Nanobody variants against a BrnT family toxin

The target, a BrnT family toxin from Coriobacteriia: MRILWDKDKARVNEEKRGVTFEEAAEVLAGSCIAFASNANGEKRFRAVARIRGEYLTVIYADRHGTRRIISARHSSPKERQMYERYNDQRA

The starting nanobody (VHH): EVQLVESGGGLVQPGGSLTLSCAASGFTFSAVSMAWYRQAPGKKRELVAYIFSASYINYMKSVKGRFTISRDNAKNSVYLQMNSLRAEDTAVYYCAAIRFDRAKFYWGQGTLVTVSS

The two are predicted to dock like this:
Amino acid sequence: MRILWDKDKARVNEEKRGVTFEEAAEVLAGSCIAFASNANGEKRFRAVARIRGEYLTVIYADRHGTRRIISARHSSPKERQMYERYNDQRA
Amino acid sequence: EVQLVESGGGLVQPGGSLTLSCAASGFTFSAVSMAWYRQAPGKKRELVAYIFSASYINYMKSVKGRFTISRDNAKNSVYLQMNSLRAEDTAVYYCAAIRFDRAKFYWGQGTLVTVSS
């Protein structure tokens, strides 16, 4: 599994959203839930995980086993609830 | 509209193997995460295994190395190969579809697995 990203997009994302693409890579490398994100026919995906007490959402593209991070942000309330239900080992 | 139909449950001796299947319909299967959960008598339902793609799989600690989740997007199906079964694996196993676009979990009716000597 290779995880790549555009350096300029990572800088802008950190400035705007307070999330580094290094943190996003941790989400993708760990235990997370993912699903396809329908966006204009382009194959994009969304992954949600909890990293050090924070819920992060990563938008990425997957091409031939390589994942390219597009953006990352703190998860919405609904995304957090979905992750909590997924991880309902009770929890 | 969404349907998940589990099959393959039964009675098996400790150390044995069993394959569970789940046939899905009513949604774009390849876009949705799939999971197996189980519920033993008197216990809460717990995650067993999760799959989005062949390179995107999670297992609960107690089944890792013994159970294998897989999916066949052409057949709209998800599978759970269970090896080295133990009495503690006795439960009703549920197929689940996790639809983030709808913020909702969909469940099958369940299939009973009994591991007994």
């Amino acid at each position: 599994m290779r995880i790549l990203w555009d350096k300029d997009k990572a800088r802008v994302n950190e400035e705007k959203r307070g999330v580094t693409f290094e943190e996003a890579a941790e989400v993708l490398a760990g235990s997370c839930i993912a699903f396809a994100s329908n966006a204009n026919g382009e194959k994009r995906f969304r992954a949600v995980a909890r990293i050090r007490g924070e819920y992060l959402t990563v938008i990425y593209a997957d091409r031939h086993g390589t994942r390219r991070i597009i953006s990352a942000r703190h998860s919405s309330p609904k995304e957090r609830q979905m992750y909590e239900r997924y991880n309902d080992q009770r929890a | 509209e969404v349907q998940l139909v589990e099959s393959g449950g039964g009675l098996v001796q400790p150390g044995g193997s069993l394959t569970l299947s789940c046939a899905a319909s009513g949604f774009t299967f390849s876009a949705v995460s799939m999971a197996w959960y189980r519920q033993a008598p008197g216990k809460k339902r717990e995650l067993v295994a999760y799959i989005f793609s062949a390179s995107y799989i999670n297992y609960m600690k107690s089944v890792k190395g013994r159970f294998t989740i897989s999916r066949d997007n052409a057949k709209n199906s998800v599978y759970l190969q269970m090896n080295s079964l133990r009495a503690e694996d006795t439960a009703v196993y549920y197929c689940a579809a996790i639809r983030f676009d709808r913020a909702k979990f969909y469940w099958g009716q369940g299939t009973l697995v009994t591991v007994s000597s």

The site centres on the target's strand from I33 to N38, with nearby strand residues K43, F45, V48 and R67, loop residues S31 and C32, and a helical surface bearing K78, M82, R85 and Y86. Numbering runs sequentially along each chain, not by an antibody scheme. All structures and binding outcomes here are predictions, with no experimental measurements behind them. Each step alters the incumbent, the best design so far.

Q: What does N58E do in the binder's CDR2, where asparagine touches target S31 and hydrogen-bonds to Y86 and the C32 backbone?

A: Predicted affinity decreases, and the starting design stays. The variant cannot be placed reliably on the target. Glutamate may suffer here from lacking the amide's hydrogen-bond donor.

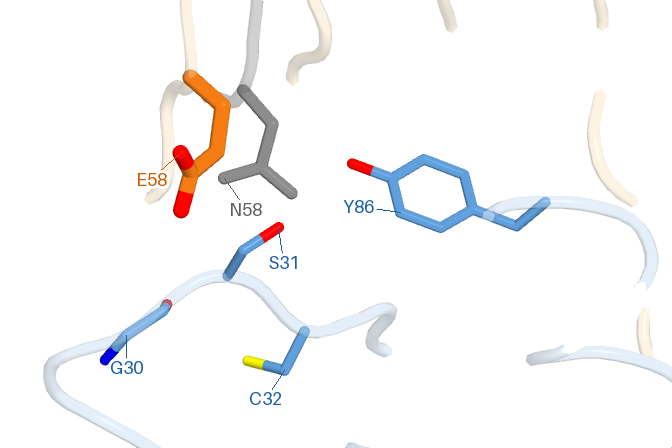
N58E, with the old side chain gray, the new one orange, and target G30, S31, C32 and Y86 blue. These views use one predicted model apiece and draw its polar contacts as dashes; a bond that most other predictions lack is treated as absent in the text.

Q: The binder's Y56, also in CDR2, rests against target C32, A34 and R67. How does Y56N fare?

A: It is predicted to bind more tightly and becomes the incumbent. Asparagine only grazes the same residues, so the contacts do not explain the gain.

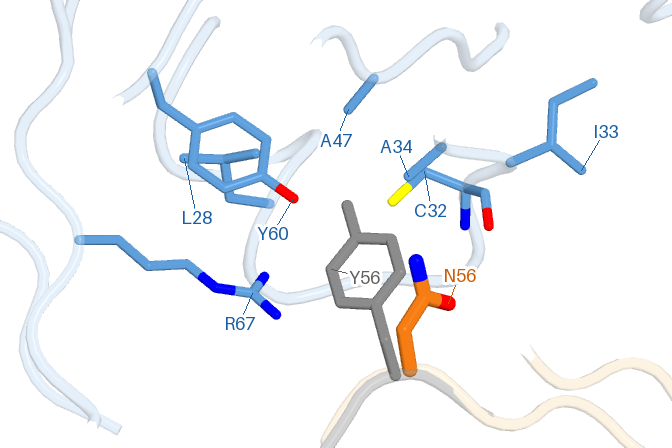
Y56N near target C32, A34 and R67.

Q: What follows from F52A, which removes a CDR2 ring lying against target A34, F35, A36 and F45?

A: Predicted binding is much weaker, and F52 stays. No dependable binding arrangement emerges, suggesting that the ring anchors the binder on this nonpolar patch.

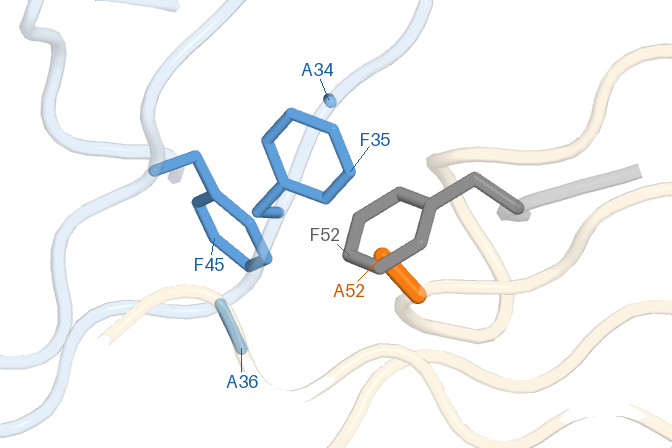
F52A beside target A34, F35, A36 and F45.

Q: In CDR1, the binder's A31 shares a backbone-to-backbone hydrogen bond with target A36. What does A31Y do?

A: Predicted affinity increases, and the replacement is carried forward. Tyrosine keeps that bond, lies along target A36, S37, N38 and K43, and hydrogen-bonds to N38. This wider coverage probably outweighs the contact lost between binder F52 and target A36.

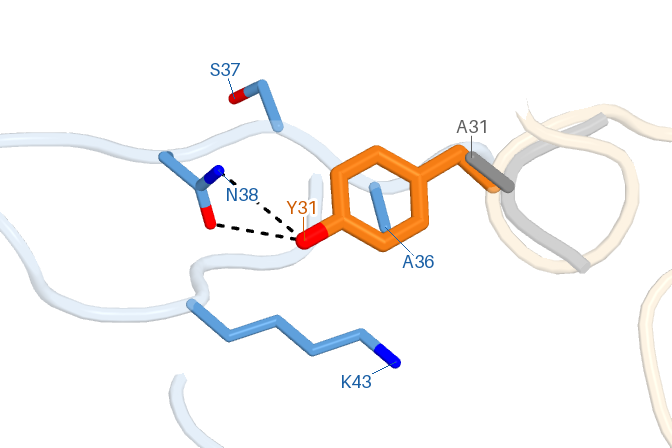
A31Y with target A36, S37, N38 and K43.

Q: How does N58E fare in this incumbent, where asparagine hydrogen-bonds to target S31 and Y86?

A: Predicted affinity is about the same, and the incumbent stands. Glutamate touches and hydrogen-bonds to S31 but loses the bond to Y86. The cost of this replacement evidently depends on the rest of the binder.

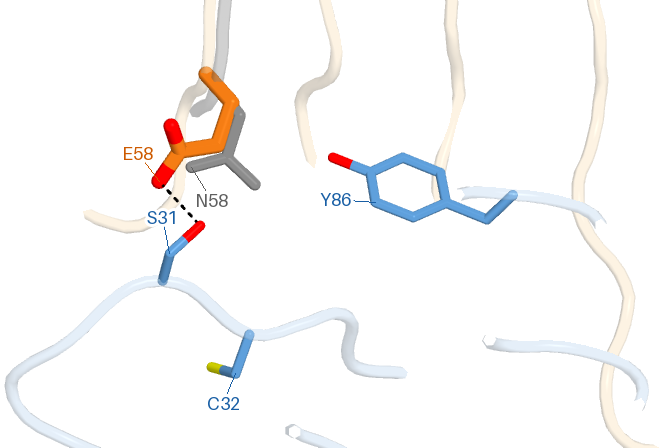
N58E beside target S31, C32 and Y86.

Q: What about Y31I, replacing the tyrosine that spans target A36, S37, N38 and K43?

A: The variant is predicted to bind more weakly, so Y31 remains. Isoleucine touches only A36, without the hydrogen bonds to A36 and N38, and contacts shift around binder N58 and F100. A shorter, branched side chain probably cannot follow the strand as tyrosine does.

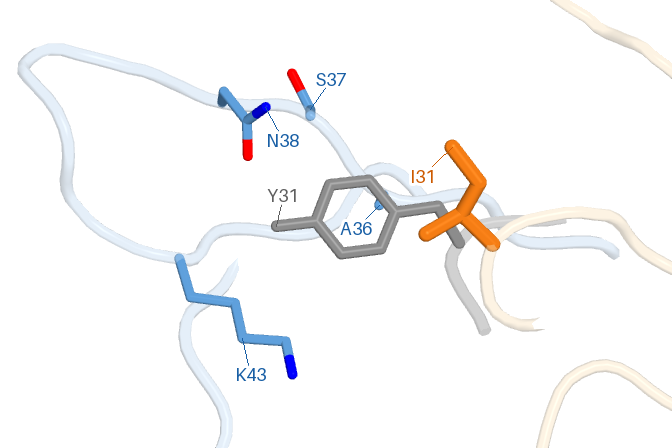
Y31I with target A36, S37, N38 and K43.

Q: With Y31 present, the binder's F52 meets target A34, F35 and F45. What does F52A do now?

A: Predicted affinity decreases sharply, and the incumbent holds. The binder again has no reliable placement, so the added CDR1 contacts apparently cannot substitute for the ring.

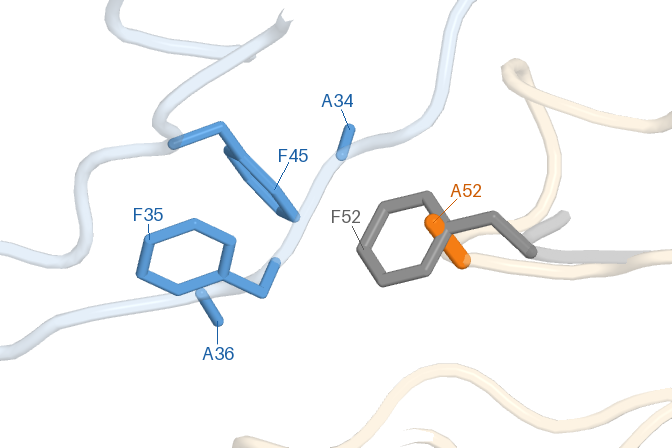
F52A near target A34, F35 and F45.

Q: What comes of N58G, removing the side chain that hydrogen-bonds to target S31 and Y86?

A: Predicted binding is far weaker, and glycine is not kept. The modelled complex is too uncertain to read. Glycine offers no side-chain contacts and may also loosen the CDR2 backbone.

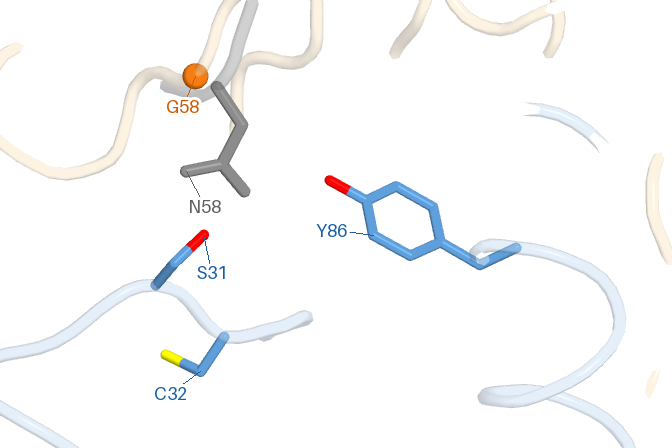
N58G beside target S31, C32 and Y86.

Q: What if N58E comes with F100L? Binder N58 bonds to target S31 and Y86, while F100 in CDR3 sits against target I33, F35, V48, E79 and M82.

A: Predicted binding is stronger, and both replacements enter the incumbent. E58 only brushes S31 and Y86. L100 keeps the hydrophobic partners, drops E79 and adds A34. Binder Y31, V32 and D101 now reach target F35, though Y31 no longer lies against N38. Since N58E alone makes little difference on the same background, leucine is the likelier cause, perhaps by letting the loops settle around F35.

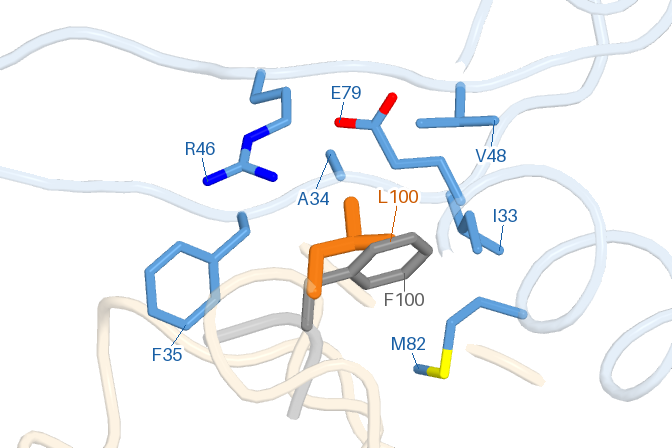
F100L among target I33, A34, F35, V48, E79 and M82.

Q: The binder's F105 in CDR3 leans on target M82, R85 and Y86. What is the effect of F105N?

A: Predicted affinity decreases greatly, so F105 stays. Asparagine scarcely reaches R85. Binder R102 and A103 gain backbone hydrogen bonds to R85, but Y31 and V32 lose target F35, and L100 loses target I33. A small polar group seems a poor cover for this helical surface.

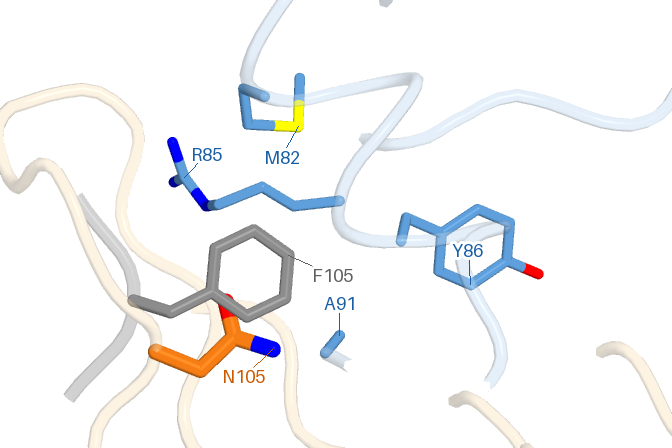
F105N with target M82, R85 and Y86.

Q: How does K104Q fare, at a CDR3 position that just skims target M82?

A: Predicted binding is essentially unchanged, and K104 is retained. Glutamine skims M82 too, suggesting that the charge here matters little.

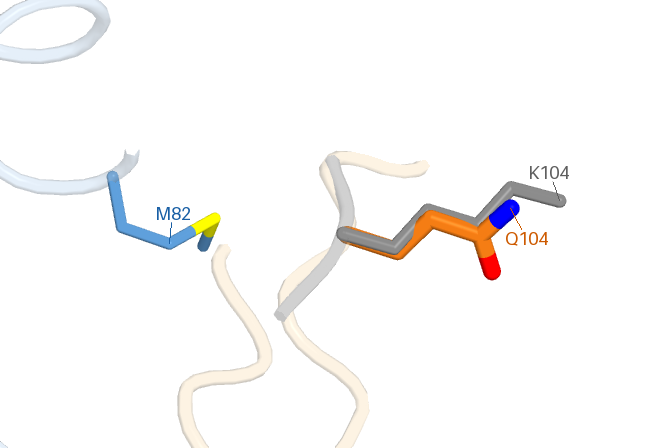
K104Q beside target M82.

Q: What happens with S33M and E58L together? Binder S33 in CDR1 hydrogen-bonds to the target's A34 backbone, and E58 lightly touches target S31 and Y86.

A: The variant is predicted to bind much more weakly, and neither replacement is kept. Its position on the target is uncertain. Methionine lacks serine's hydroxyl and may crowd the strand, but its effect cannot be separated from that of E58L.

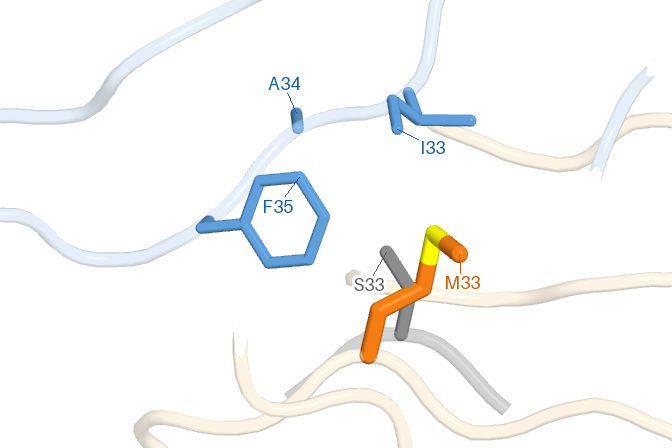
S33M near target I33, A34 and F35.

Q: Binder Y31 now covers target F35, A36, S37 and K43 and hydrogen-bonds to N38. What does Y31D do?

A: Predicted affinity decreases steeply, and tyrosine stays. Aspartate keeps the contact and backbone bond with A36 and forms a salt bridge with K43. That charge pair apparently cannot repay the loss of the ring's broad coverage and the N38 bond.

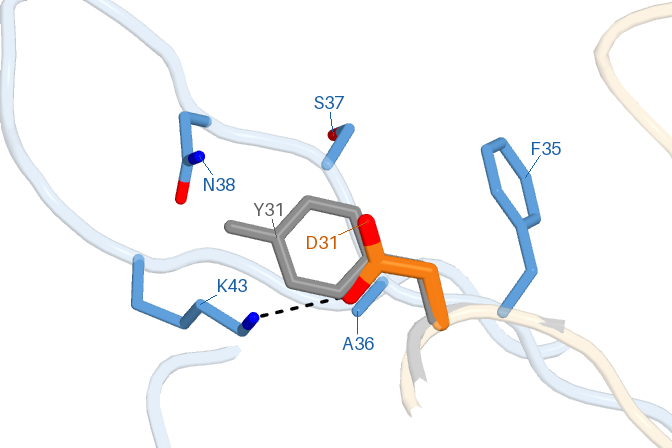
Y31D with target F35, A36, S37, N38 and K43.

Q: What about F52Y, adding a hydroxyl to the ring that meets target A34, F35 and F45?

A: Predicted binding is far weaker, leaving the incumbent in place. There is no trustworthy model of the contacts, but the hydroxyl may lack room or a polar partner in this patch.

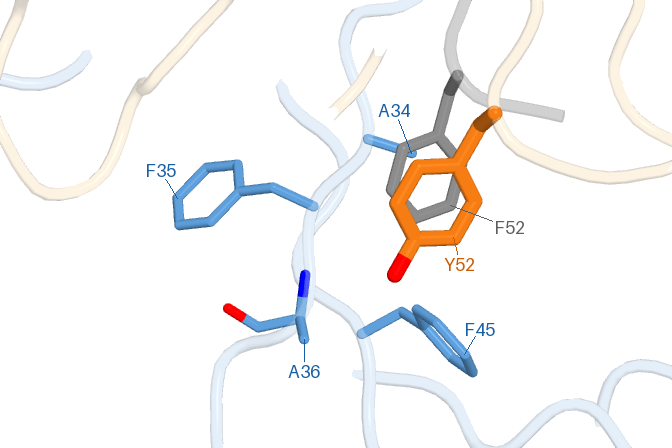
F52Y beside target A34, F35, A36 and F45.

Q: The binder's A103 in CDR3 touches target K78. How does A103V fare?

A: It is predicted to bind more weakly, so alanine remains. Valine keeps K78 and adds M82, so the contacts alone do not account for the decline.

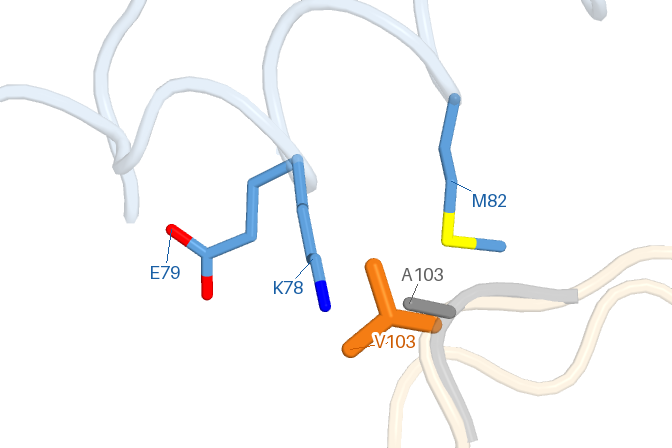
A103V near target K78, E79 and M82.

Q: What does F52L do, putting an aliphatic side chain where the ring meets target A34, F35 and F45?

A: Predicted affinity decreases, and F52 is retained. Leucine reaches only F45, and binder S55 loses its hydrogen bond to target R67, although L100 gains target R46. Leucine probably supplies suitable nonpolar character without the ring's breadth.

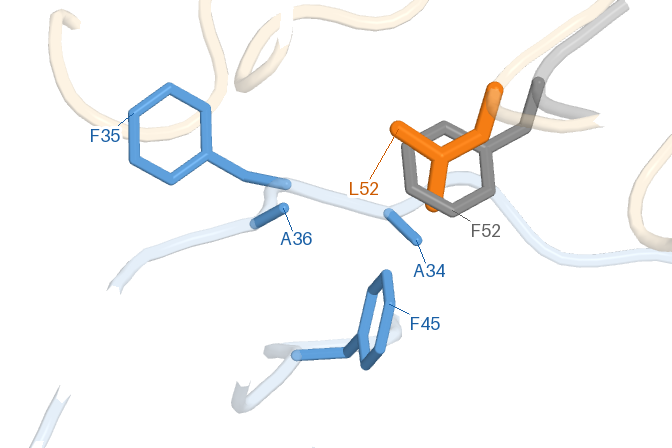
F52L with target A34, F35 and F45.

Q: And F52Y with E58Q, where binder F52 lies on target A34, F35 and F45 and E58 grazes target S31 and Y86?

A: Predicted binding is much weaker, and the pair is set aside. Y52 keeps A34 and F45 but loses F35, Q58 rests on S31, and binder N56 hydrogen-bonds to the target's C32 backbone. F52Y alone is also very costly, making it the likely cause.

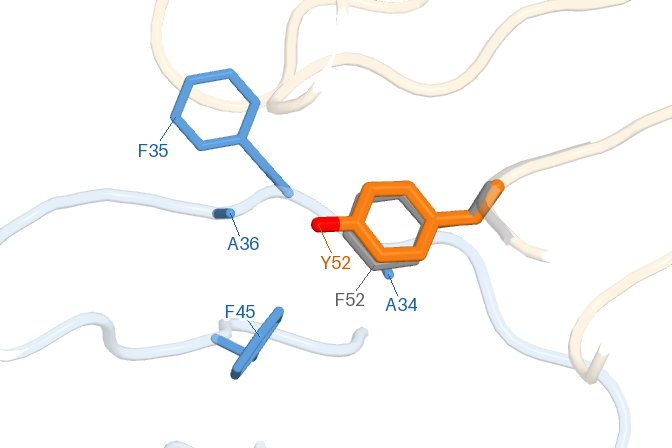
F52Y near target A34, F35 and F45.

Q: With E58 and L100 present, what does F52A do to a binder whose F52 still contacts target A34, F35 and F45?

A: Predicted affinity decreases greatly, and the incumbent is unchanged. Alanine touches only A34, while binder A103 gains target M82. Losing the aromatic partners F35 and F45 probably explains the drop.

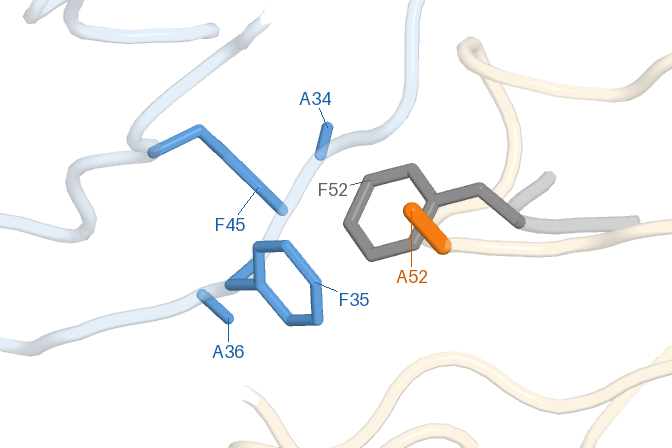
F52A with target A34, F35, A36 and F45.

The best design overall carries A31Y, Y56N, N58E and F100L. It is predicted to bind far more tightly than the start, with a confidently modelled interface.

Its sequence: EVQLVESGGGLVQPGGSLTLSCAASGFTFSYVSMAWYRQAPGKKRELVAYIFSASNIEYMKSVKGRFTISRDNAKNSVYLQMNSLRAEDTAVYYCAAIRLDRAKFYWGQGTLVTVSS

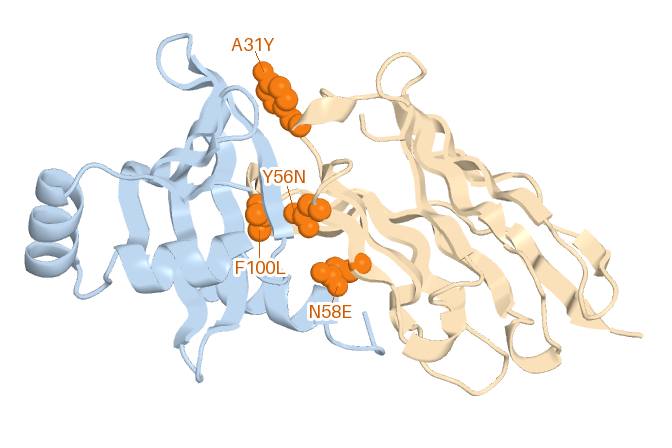
The final complex, with the target pale blue, the binder pale orange and the side chains that differ from the start as orange spheres.

The predictions favor a binder that covers the target's strand around F35 and the helix at M82 and Y86 with well-fitted nonpolar side chains. On the binder, that means phenylalanine at 52 and 105, tyrosine at 31 for its reach and hydrogen bonding, and probably leucine at 100. Binder S33 and Y50 hydrogen-bond to the target's A34 backbone, though neither is tested alone. Asparagine is preferred to tyrosine at 56 and alanine to valine at 103. Position 104 accepts lysine or glutamine, and 58 accepts asparagine or glutamate once Y31 and N56 are present.

The predictions disfavor shrinking F52 or adding a hydroxyl to it, trading the rings at 31 or 105 for smaller side chains, placing glycine at 58, and combining S33M with E58L. A new salt bridge or an extra contact does not by itself bring stronger predicted binding to this target.